Designing an antibody Fv against a Cdc6 lid domain protein

The target is the Cdc6 AAA+ ATPase-type lid domain-containing protein from Archaea.

Target sequence: MSILGLFQTNGIYLERFSKNQIFDILKFRAERGLRKNVITDKIIEEIAEIAFTVGDIRYGINLLWKSAKISESKELSYISSECIKEADGKIINSKIQEY

Starting binder, with VH and VL each numbered sequentially: VH: EVQLQESGPSLVKPSQTLSLTCSVTGDPERADSLSWIRKFPGNKLEYMGYISFRGTTDYHPSLKSRISITRDTSKNQHYLQLSSVTTEDTATYYCANFPLVYWGEGTLVTVSA VL: DIVLTQSPATLSVTPGDSVSLSCRASQSVNVQLHWYQQKSHESPRLLIKYASQRMSGIPSRFSGSGSGTDFTLSINSVETEDFGMYFCQQSLGDPPTFGGGTKLEIK

In silico complex, binder last:
Amino acid sequence: MSILGLFQTNGIYLERFSKNQIFDILKFRAERGLRKNVITDKIIEEIAEIAFTVGDIRYGINLLWKSAKISESKELSYISSECIKEADGKIINSKIQEY
Amino acid sequence: EVQLQESGPSLVKPSQTLSLTCSVTGDPERADSLSWIRKFPGNKLEYMGYISFRGTTDYHPSLKSRISITRDTSKNQHYLQLSSVTTEDTATYYCANFPLVYWGEGTLVTVSA
Amino acid sequence: DIVLTQSPATLSVTPGDSVSLSCRASQSVNVQLHWYQQKSHESPRLLIKYASQRMSGIPSRFSGSGSGTDFTLSINSVETEDFGMYFCQQSLGDPPTFGGGTKLEIK
Repeated sequence: MSILGLFQTNGIYLERFSKNQIFDILKFRAERGLRKNVITDKIIEEIAEIAFTVGDIRYGINLLWKSAKISESKELSYISSECIKEADGKIINSKIQEY
Repeated sequence: EVQLQESGPSLVKPSQTLSLTCSVTGDPERADSLSWIRKFPGNKLEYMGYISFRGTTDYHPSLKSRISITRDTSKNQHYLQLSSVTTEDTATYYCANFPLVYWGEGTLVTVSA
Repeated sequence: DIVLTQSPATLSVTPGDSVSLSCRASQSVNVQLHWYQQKSHESPRLLIKYASQRMSGIPSRFSGSGSGTDFTLSINSVETEDFGMYFCQQSLGDPPTFGGGTKLEIK
């Protein structure tokens, strides 16, 4: 991918992409970064909703990876909605600690 | 910046199917994933189910055999169907977006012979 | 299902009083606990998300605290417009559930 393509993808347009576009980006990252069959489309949809609400795909990518780490630390074979919500809560708490 | 409005019959007979529509205006992408919630007499709220922006449904286990949530993206409308109703289904019905920020005004549905 | 128990069921207060509303969960919901206000003939209004994050446009007299199983909504110096029902709602467990509500009424 060219630097210009990546820049446009990660800039203003990335924050304004549709939920379906966010879903596709997250699914691509999950397929390349996670073991087979550990995440469902329903869970990716949940992350896309949150990323859309925040307006930042990078937040969604962070949720994906943190929730995977939470699932792994709990020795689960899958990423659940509870993993997503726990990951989201940890991101919120770390910002509070900085204050 | 998004508005939700429930519509449908206010009176339904026992054993019939309750059918409601949620119409979304303003910024419909903020409510293309949509939940149905009902409030019983006595102020008890119950989450009924959800349909995602991709069409994936998730229903409350106690309602799973009777509930259907669907949508028409070209009309920005979502639909609730609840079959085989009894008087215990009398409630005010709301649609709300994920993550339950924008709510419709609610519509009272009475189930009575 | 995760049960949310709100207490007291009713608070009768005079405007200017400060109050605390309790929500207790049957198991940990971490910070996935939200507070709604519902006035007569209105839809629910989200006040506080994630236990303590006030929504935009909500007066600073509203604050939330807690994590895990015990949560509090505080209203510092109640105003006449604050009377109505208050519900907590958890979003960690499936299905999401609501508390039974606390009615804030004028004495």

All structures and outcomes here come from computation, and none has been confirmed by experiment.

1. Q: Is the VL N30→Y/L92→F variant worth pursuing for binding? A: Yes, it is predicted to bind better. In CDR-L1, VL N30 only grazes target E86, whereas tyrosine lies against that helix residue and hydrogen-bonds to it. In CDR-L3, VL F92 keeps leucine's packing against target E82 and K85 and adds a backbone hydrogen bond to K85. The larger rings may cover this helix more fully, though the round cannot separate their contributions. Both mutations enter the parent sequence, the running best on which each round builds.

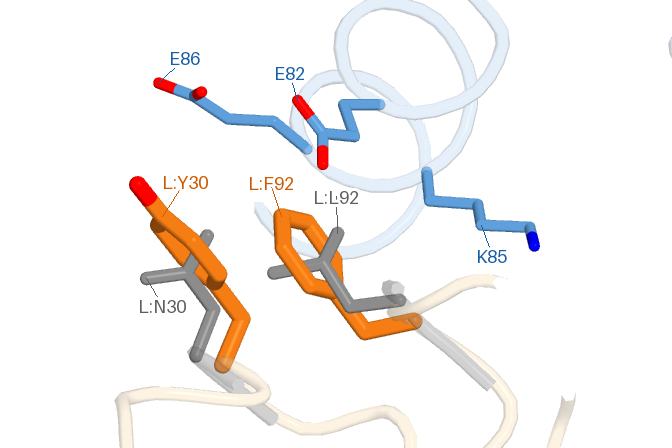
VL N30→Y/L92→F beside target E82, K85 and E86, with old side chains in gray, new ones in orange and target residues in blue. Here and below, any dashes link polar atoms that lie close in one sampled model; the text goes by what most predictions agree on, which may be fewer bonds.

2. Q: How does predicted affinity change with VH D32→S? A: It rises. The CDR-H1 aspartate rests against target K19 and forms a salt bridge with it, but also sits near the negative charge of target E49. Serine holds K19 through a hydrogen bond instead. Relief from repulsion probably outweighs the lost salt bridge, and the mutation is carried forward.

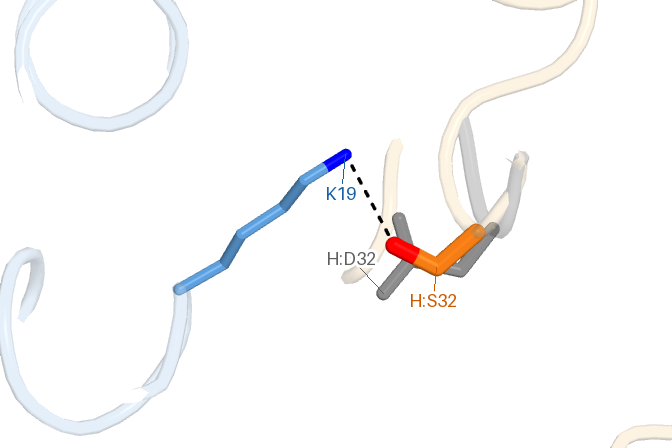
VH D32→S beside target K19.

3. Q: Does VL Y30→R reduce the binder's affinity for the target? A: No, predicted affinity seems steady. Arginine still lies against target E86 and replaces tyrosine's hydrogen bond with a salt bridge. It also brings positive charge near target K74, and VL V31 loses its packing against target G89. These changes may cancel out. The parent sequence keeps tyrosine.

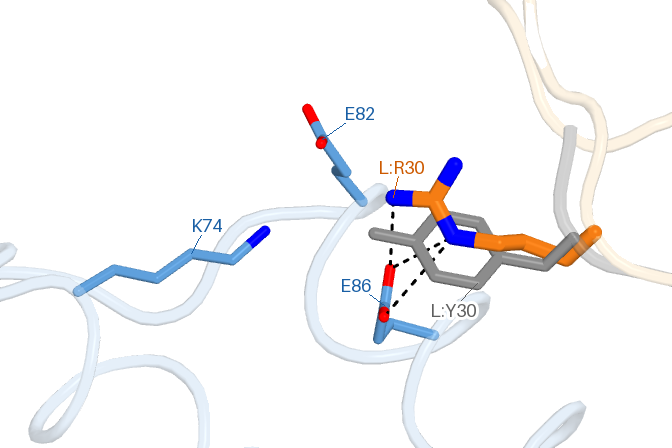
VL Y30→R with target K74, E82 and E86.

4. Q: Is VH F53→I worth pursuing for binding? A: No, it is predicted to bind far worse. The CDR-H2 phenylalanine nestles among target helix residues K19, N20, F23, E45 and A48. The isoleucine variant cannot be placed reliably on the target, so its contacts are unknown. A shorter, branched side chain plausibly cannot fill the space that the flat ring occupies. Phenylalanine stays.

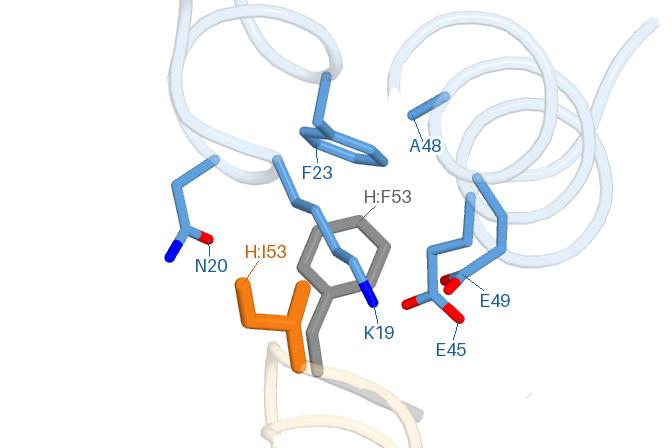
VH F53→I, laid onto the parent's pose, with target K19, N20, F23, E45, A48 and E49.

5. Q: What happens to predicted affinity with VH R30→K? A: It holds steady. This CDR-H1 arginine sits near R16, a like charge in a target loop. Lysine makes no lasting contact with the target, and elsewhere VL V31 stops packing against target I92. Neither basic side chain appears to contribute much, and the parent sequence is unchanged.

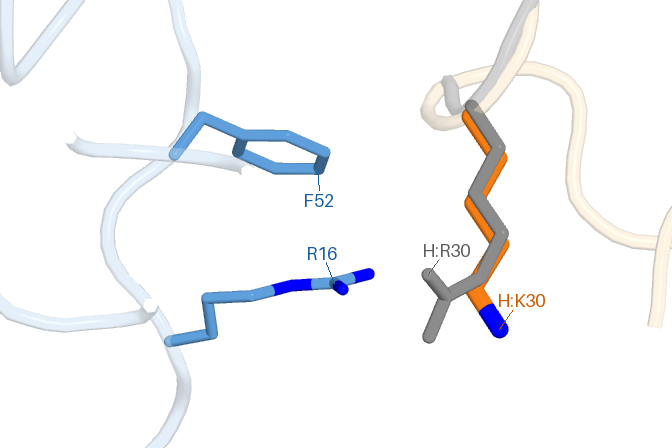
VH R30→K with target R16 and F52.

6. Q: Does VL Y30→Q reduce affinity? A: No, modelled affinity stays about the same. Glutamine keeps the packing against target E86 without the hydrogen bond, while VL V31 loses contact with target G89 and I92. Together with round 3, this suggests that neither tyrosine's ring nor its hydrogen bond is essential here. The mutation is not kept.

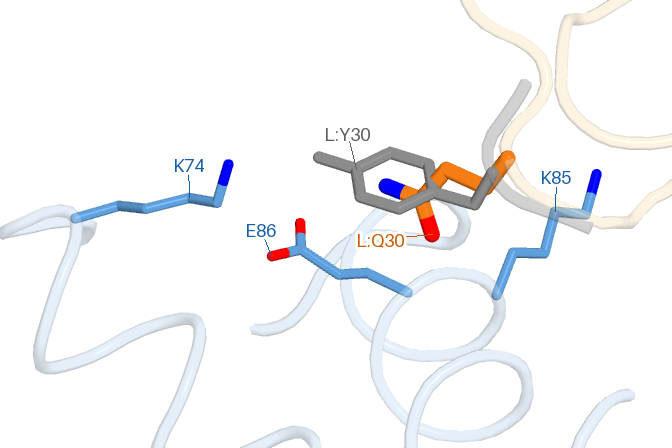
VL Y30→Q with target K74, K85 and E86.

7. Q: Is the VL S91→F variant worth pursuing? A: Not for binding, which is predicted to be about unchanged. This CDR-L3 position hydrogen-bonds to target K85 through its backbone with either side chain, which may explain the tolerance. Elsewhere, VL Y50 gains packing against target D88 and VL D94 gains a salt bridge with K85, while VH D27 loses its salt bridge with target R16. Serine remains in the parent sequence.

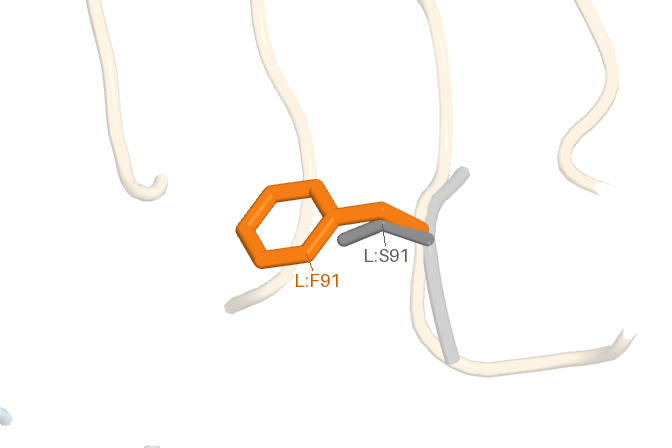
VL S91→F, with no target residue near enough to be drawn.

8. Q: How does predicted affinity respond to VH R54→Y? A: It falls sharply. The CDR-H2 arginine lies against target F23 and E45 and forms salt bridges with D41 and E45, a turn apart on a target helix. The tyrosine variant yields no trustworthy bound structure. Its neutral ring cannot supply the positive charge that suits this acidic patch, a likely reason for the loss. Arginine is retained.

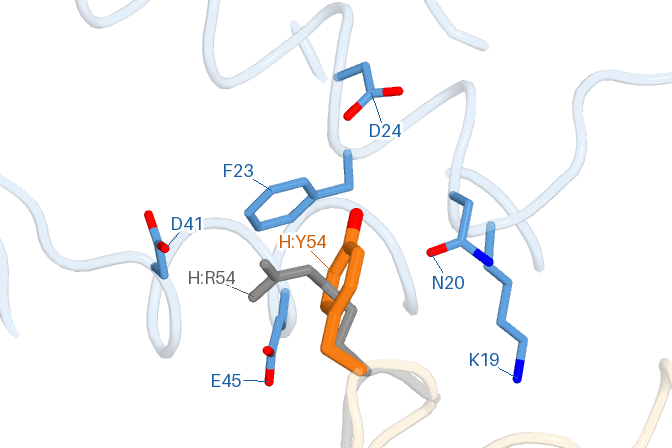
VH R54→Y, laid onto the parent's pose, with target K19, N20, F23, D24, D41 and E45.

9. Q: Does VH S33→T reduce the binder's affinity? A: No, predicted affinity increases. Threonine preserves the hydrogen bond from this CDR-H1 position to target E49 and also packs against that glutamate. VH F53 now reaches E49 too. The added methyl group seems to tighten the local fit without sacrificing the hydroxyl, and the mutation joins the parent sequence.

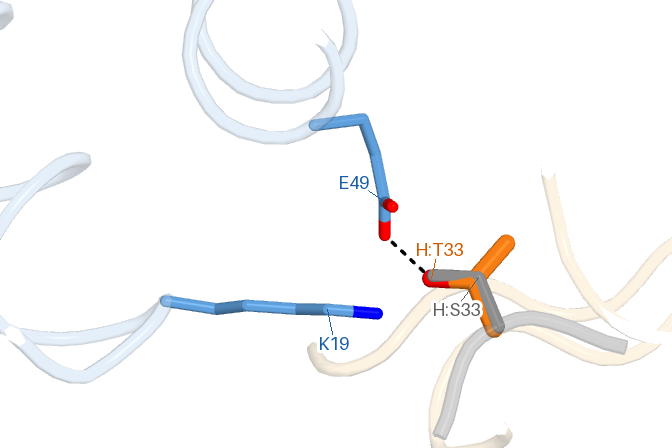
VH S33→T beside target K19 and E49.

10. Q: Is VH D27→E/S52→G worth pursuing for binding? A: No, it is predicted to bind worse. In CDR-H1, VH D27 only brushes target R16, and glutamate finds no stable partner. In CDR-H2, glycine gives up serine's hydrogen bond to target E45 and hardly reaches it. VH R54 gains a hydrogen bond to target N20 and a backbone one to E45, but loses its salt bridge with target D41. Packing also disappears between VH F53 and target E49, and between VH T56 and target K42. Glycine may loosen CDR-H2, although neither mutation is tested alone. Both are dropped.

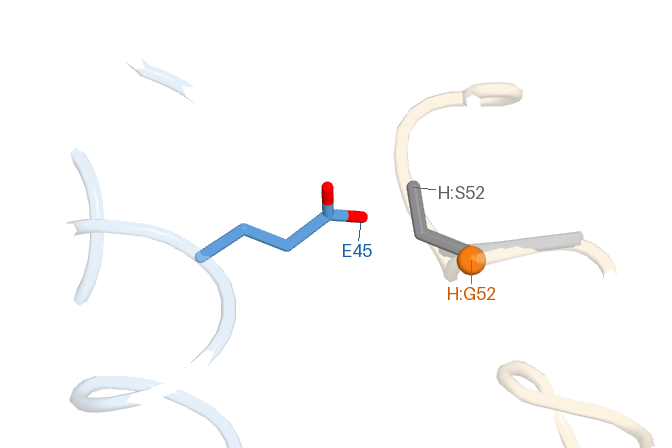
VH S52→G beside target E45.

11. Q: What change in predicted affinity follows VH S32→R? A: Predicted affinity falls. Serine's hydrogen bond to target K19 gives way to a glancing contact, and new packing between VH E29 and target R16 does not make up for it. A long, positive side chain is probably a poor neighbour for lysine. Since aspartate also fares worse, a small neutral residue seems best suited to this spot near target K19 and E49. Serine stays.

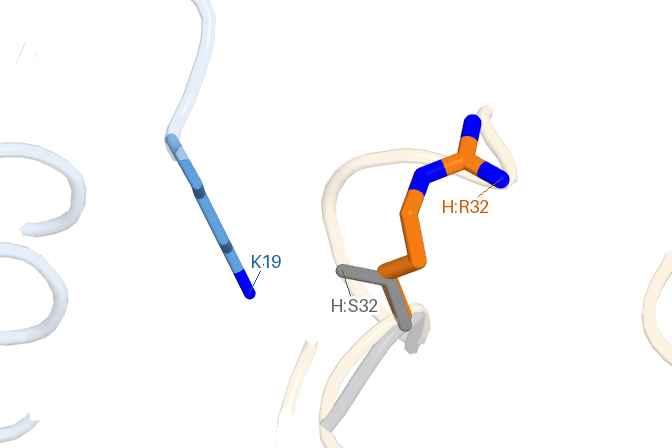
VH S32→R beside target K19.

12. Q: Does VH F53→K/VL Y50→N reduce affinity? A: Yes, computed affinity drops steeply. The mutations remove the VH ring seated among target K19, N20, F23, E45, A48 and E49, along with the CDR-L2 ring resting on target I92. No dependable pose emerges to show what the replacements do. Round 4 suggests that losing VH F53 could be enough, but the share due to each mutation is unknown. Neither is carried forward.

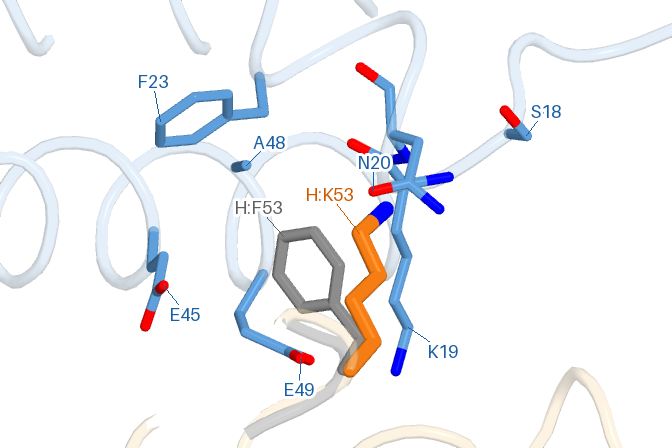
VH F53→K, laid onto the parent's pose, with target S18, K19, N20, F23, E45, A48 and E49.

13. Q: Is the VH R30→Q variant worth pursuing? A: Not for binding, which is expected to stay much the same. Glutamine removes the like charge near target R16 and makes only faint contact with target R16, K19 and F52. Unlike in round 2, removing a possible repulsion brings no clear benefit, perhaps because this position is so loosely engaged. The parent sequence keeps arginine.

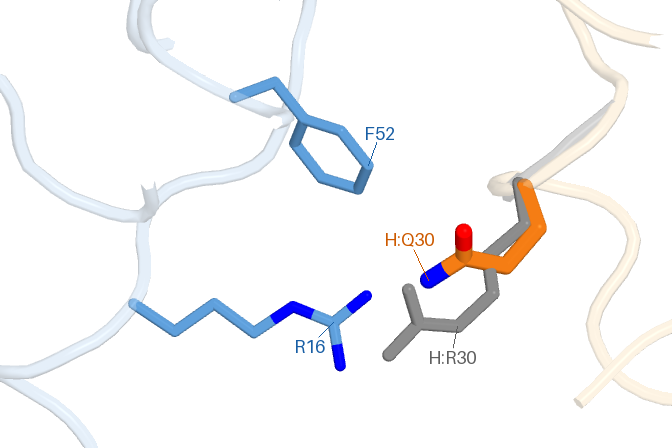
VH R30→Q with target R16 and F52.

14. Q: How does predicted affinity change with VH F53→N? A: It falls a long way. Asparagine still touches target K19 and hydrogen-bonds to N20, but the ring's packing against target F23, E45, A48 and E49 is gone. The binder shifts, costing VH E29 its packing against K19 and VH R54 its salt bridge with target D41. A small polar group apparently cannot replace a ring that helps position its neighbours. The mutation is discarded.

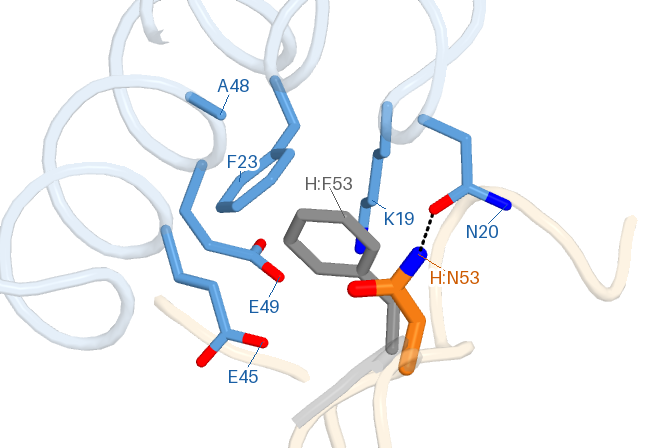
VH F53→N with target K19, N20, F23, E45, A48 and E49.

15. Q: Does VH F53→L reduce the binder's affinity for the target? A: Yes, predicted affinity decreases greatly. The variant has no reliable placement, so leucine's contacts cannot be compared with the ring's broad packing around target F23 and A48. Leucine, like isoleucine, is hydrophobic, which suggests that the site also depends on phenylalanine's size and flat shape. The parent sequence stands.

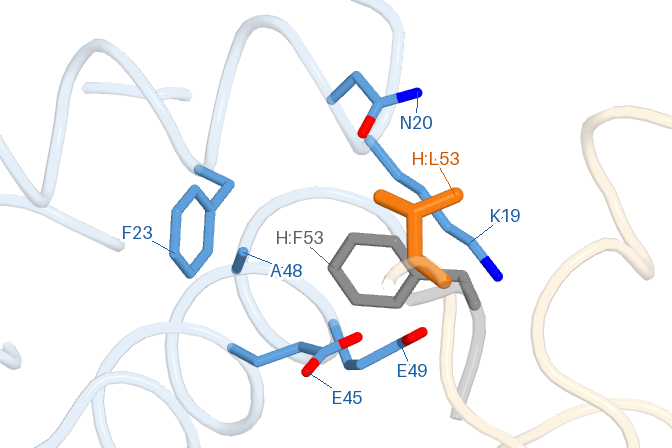
VH F53→L, laid onto the parent's pose, with target K19, N20, F23, E45, A48 and E49.

16. Q: Is VH S32→D/R54→K worth pursuing for binding? A: No, it is modelled to bind worse. Aspartate trades serine's hydrogen bond for packing and a salt bridge with target K19, but returns negative charge to the vicinity of target E49. Lysine keeps arginine's packing against target F23 and E45 and hydrogen-bonds to N20, yet lacks the salt bridges with D41 and E45. Reversing round 2 probably accounts for some of the loss, while lysine's own cost is not isolated. Neither mutation is kept.

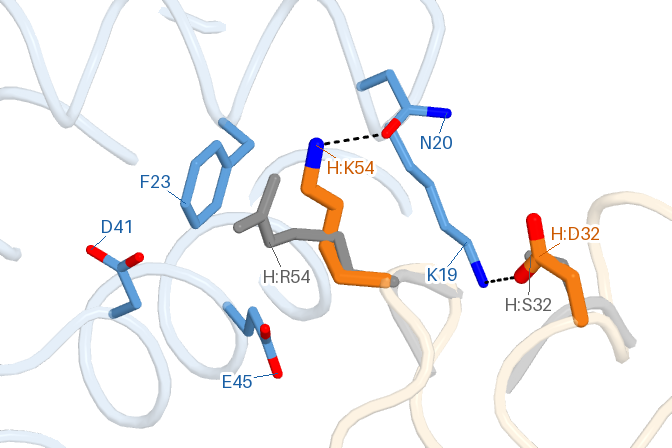
VH S32→D/R54→K with target K19, N20, F23, D41 and E45.

The best design is the one reached in round 9, carrying VH D32→S/S33→T and VL N30→Y/L92→F. It is predicted to bind far better than the starting binder, and its interface is modelled with confidence.

Final binder: VH: EVQLQESGPSLVKPSQTLSLTCSVTGDPERASTLSWIRKFPGNKLEYMGYISFRGTTDYHPSLKSRISITRDTSKNQHYLQLSSVTTEDTATYYCANFPLVYWGEGTLVTVSA VL: DIVLTQSPATLSVTPGDSVSLSCRASQSVYVQLHWYQQKSHESPRLLIKYASQRMSGIPSRFSGSGSGTDFTLSINSVETEDFGMYFCQQSFGDPPTFGGGTKLEIK

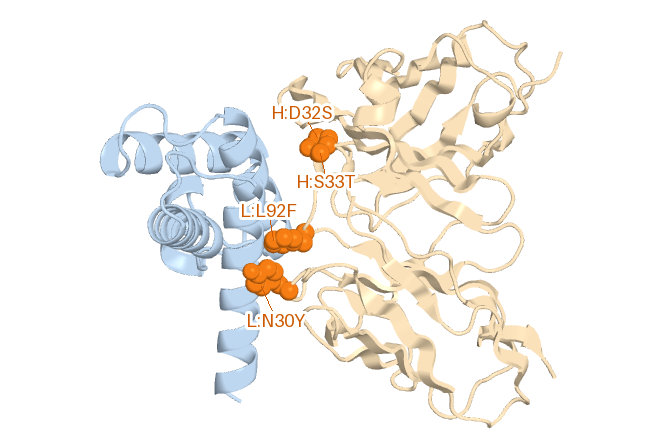
The whole final complex, with the target in pale blue, the binder in pale orange and the side chains that differ from the start as orange spheres.

Against this target, the predictions favor a binder anchored by CDR-H2. They call for phenylalanine at VH 53, spanning the helical surfaces around target F23 and A48, and arginine at VH 54, paired with target D41 and E45. VH S52 and T56 add hydrogen bonds to E45. In CDR-H1, small hydroxyl side chains do best: serine at VH 32 for target K19 and threonine at VH 33 for target E49. VH E29, D58 and F98 also meet the target, at K19, K42 and E49 respectively, but are never varied.

On the VL side, the predictions favor Y30 and F92 together against target E82, K85 and E86, with arginine or glutamine serving about as well at VL 30. VH 30 and VL 91 tolerate the replacements tried, without gain. The predictions argue most strongly against aliphatic or polar substitutes for VH F53 and against tyrosine at VH 54. They also disfavor aspartate or arginine at VH 32 and, less certainly because each came with another mutation, glycine at VH 52 and lysine at VH 54.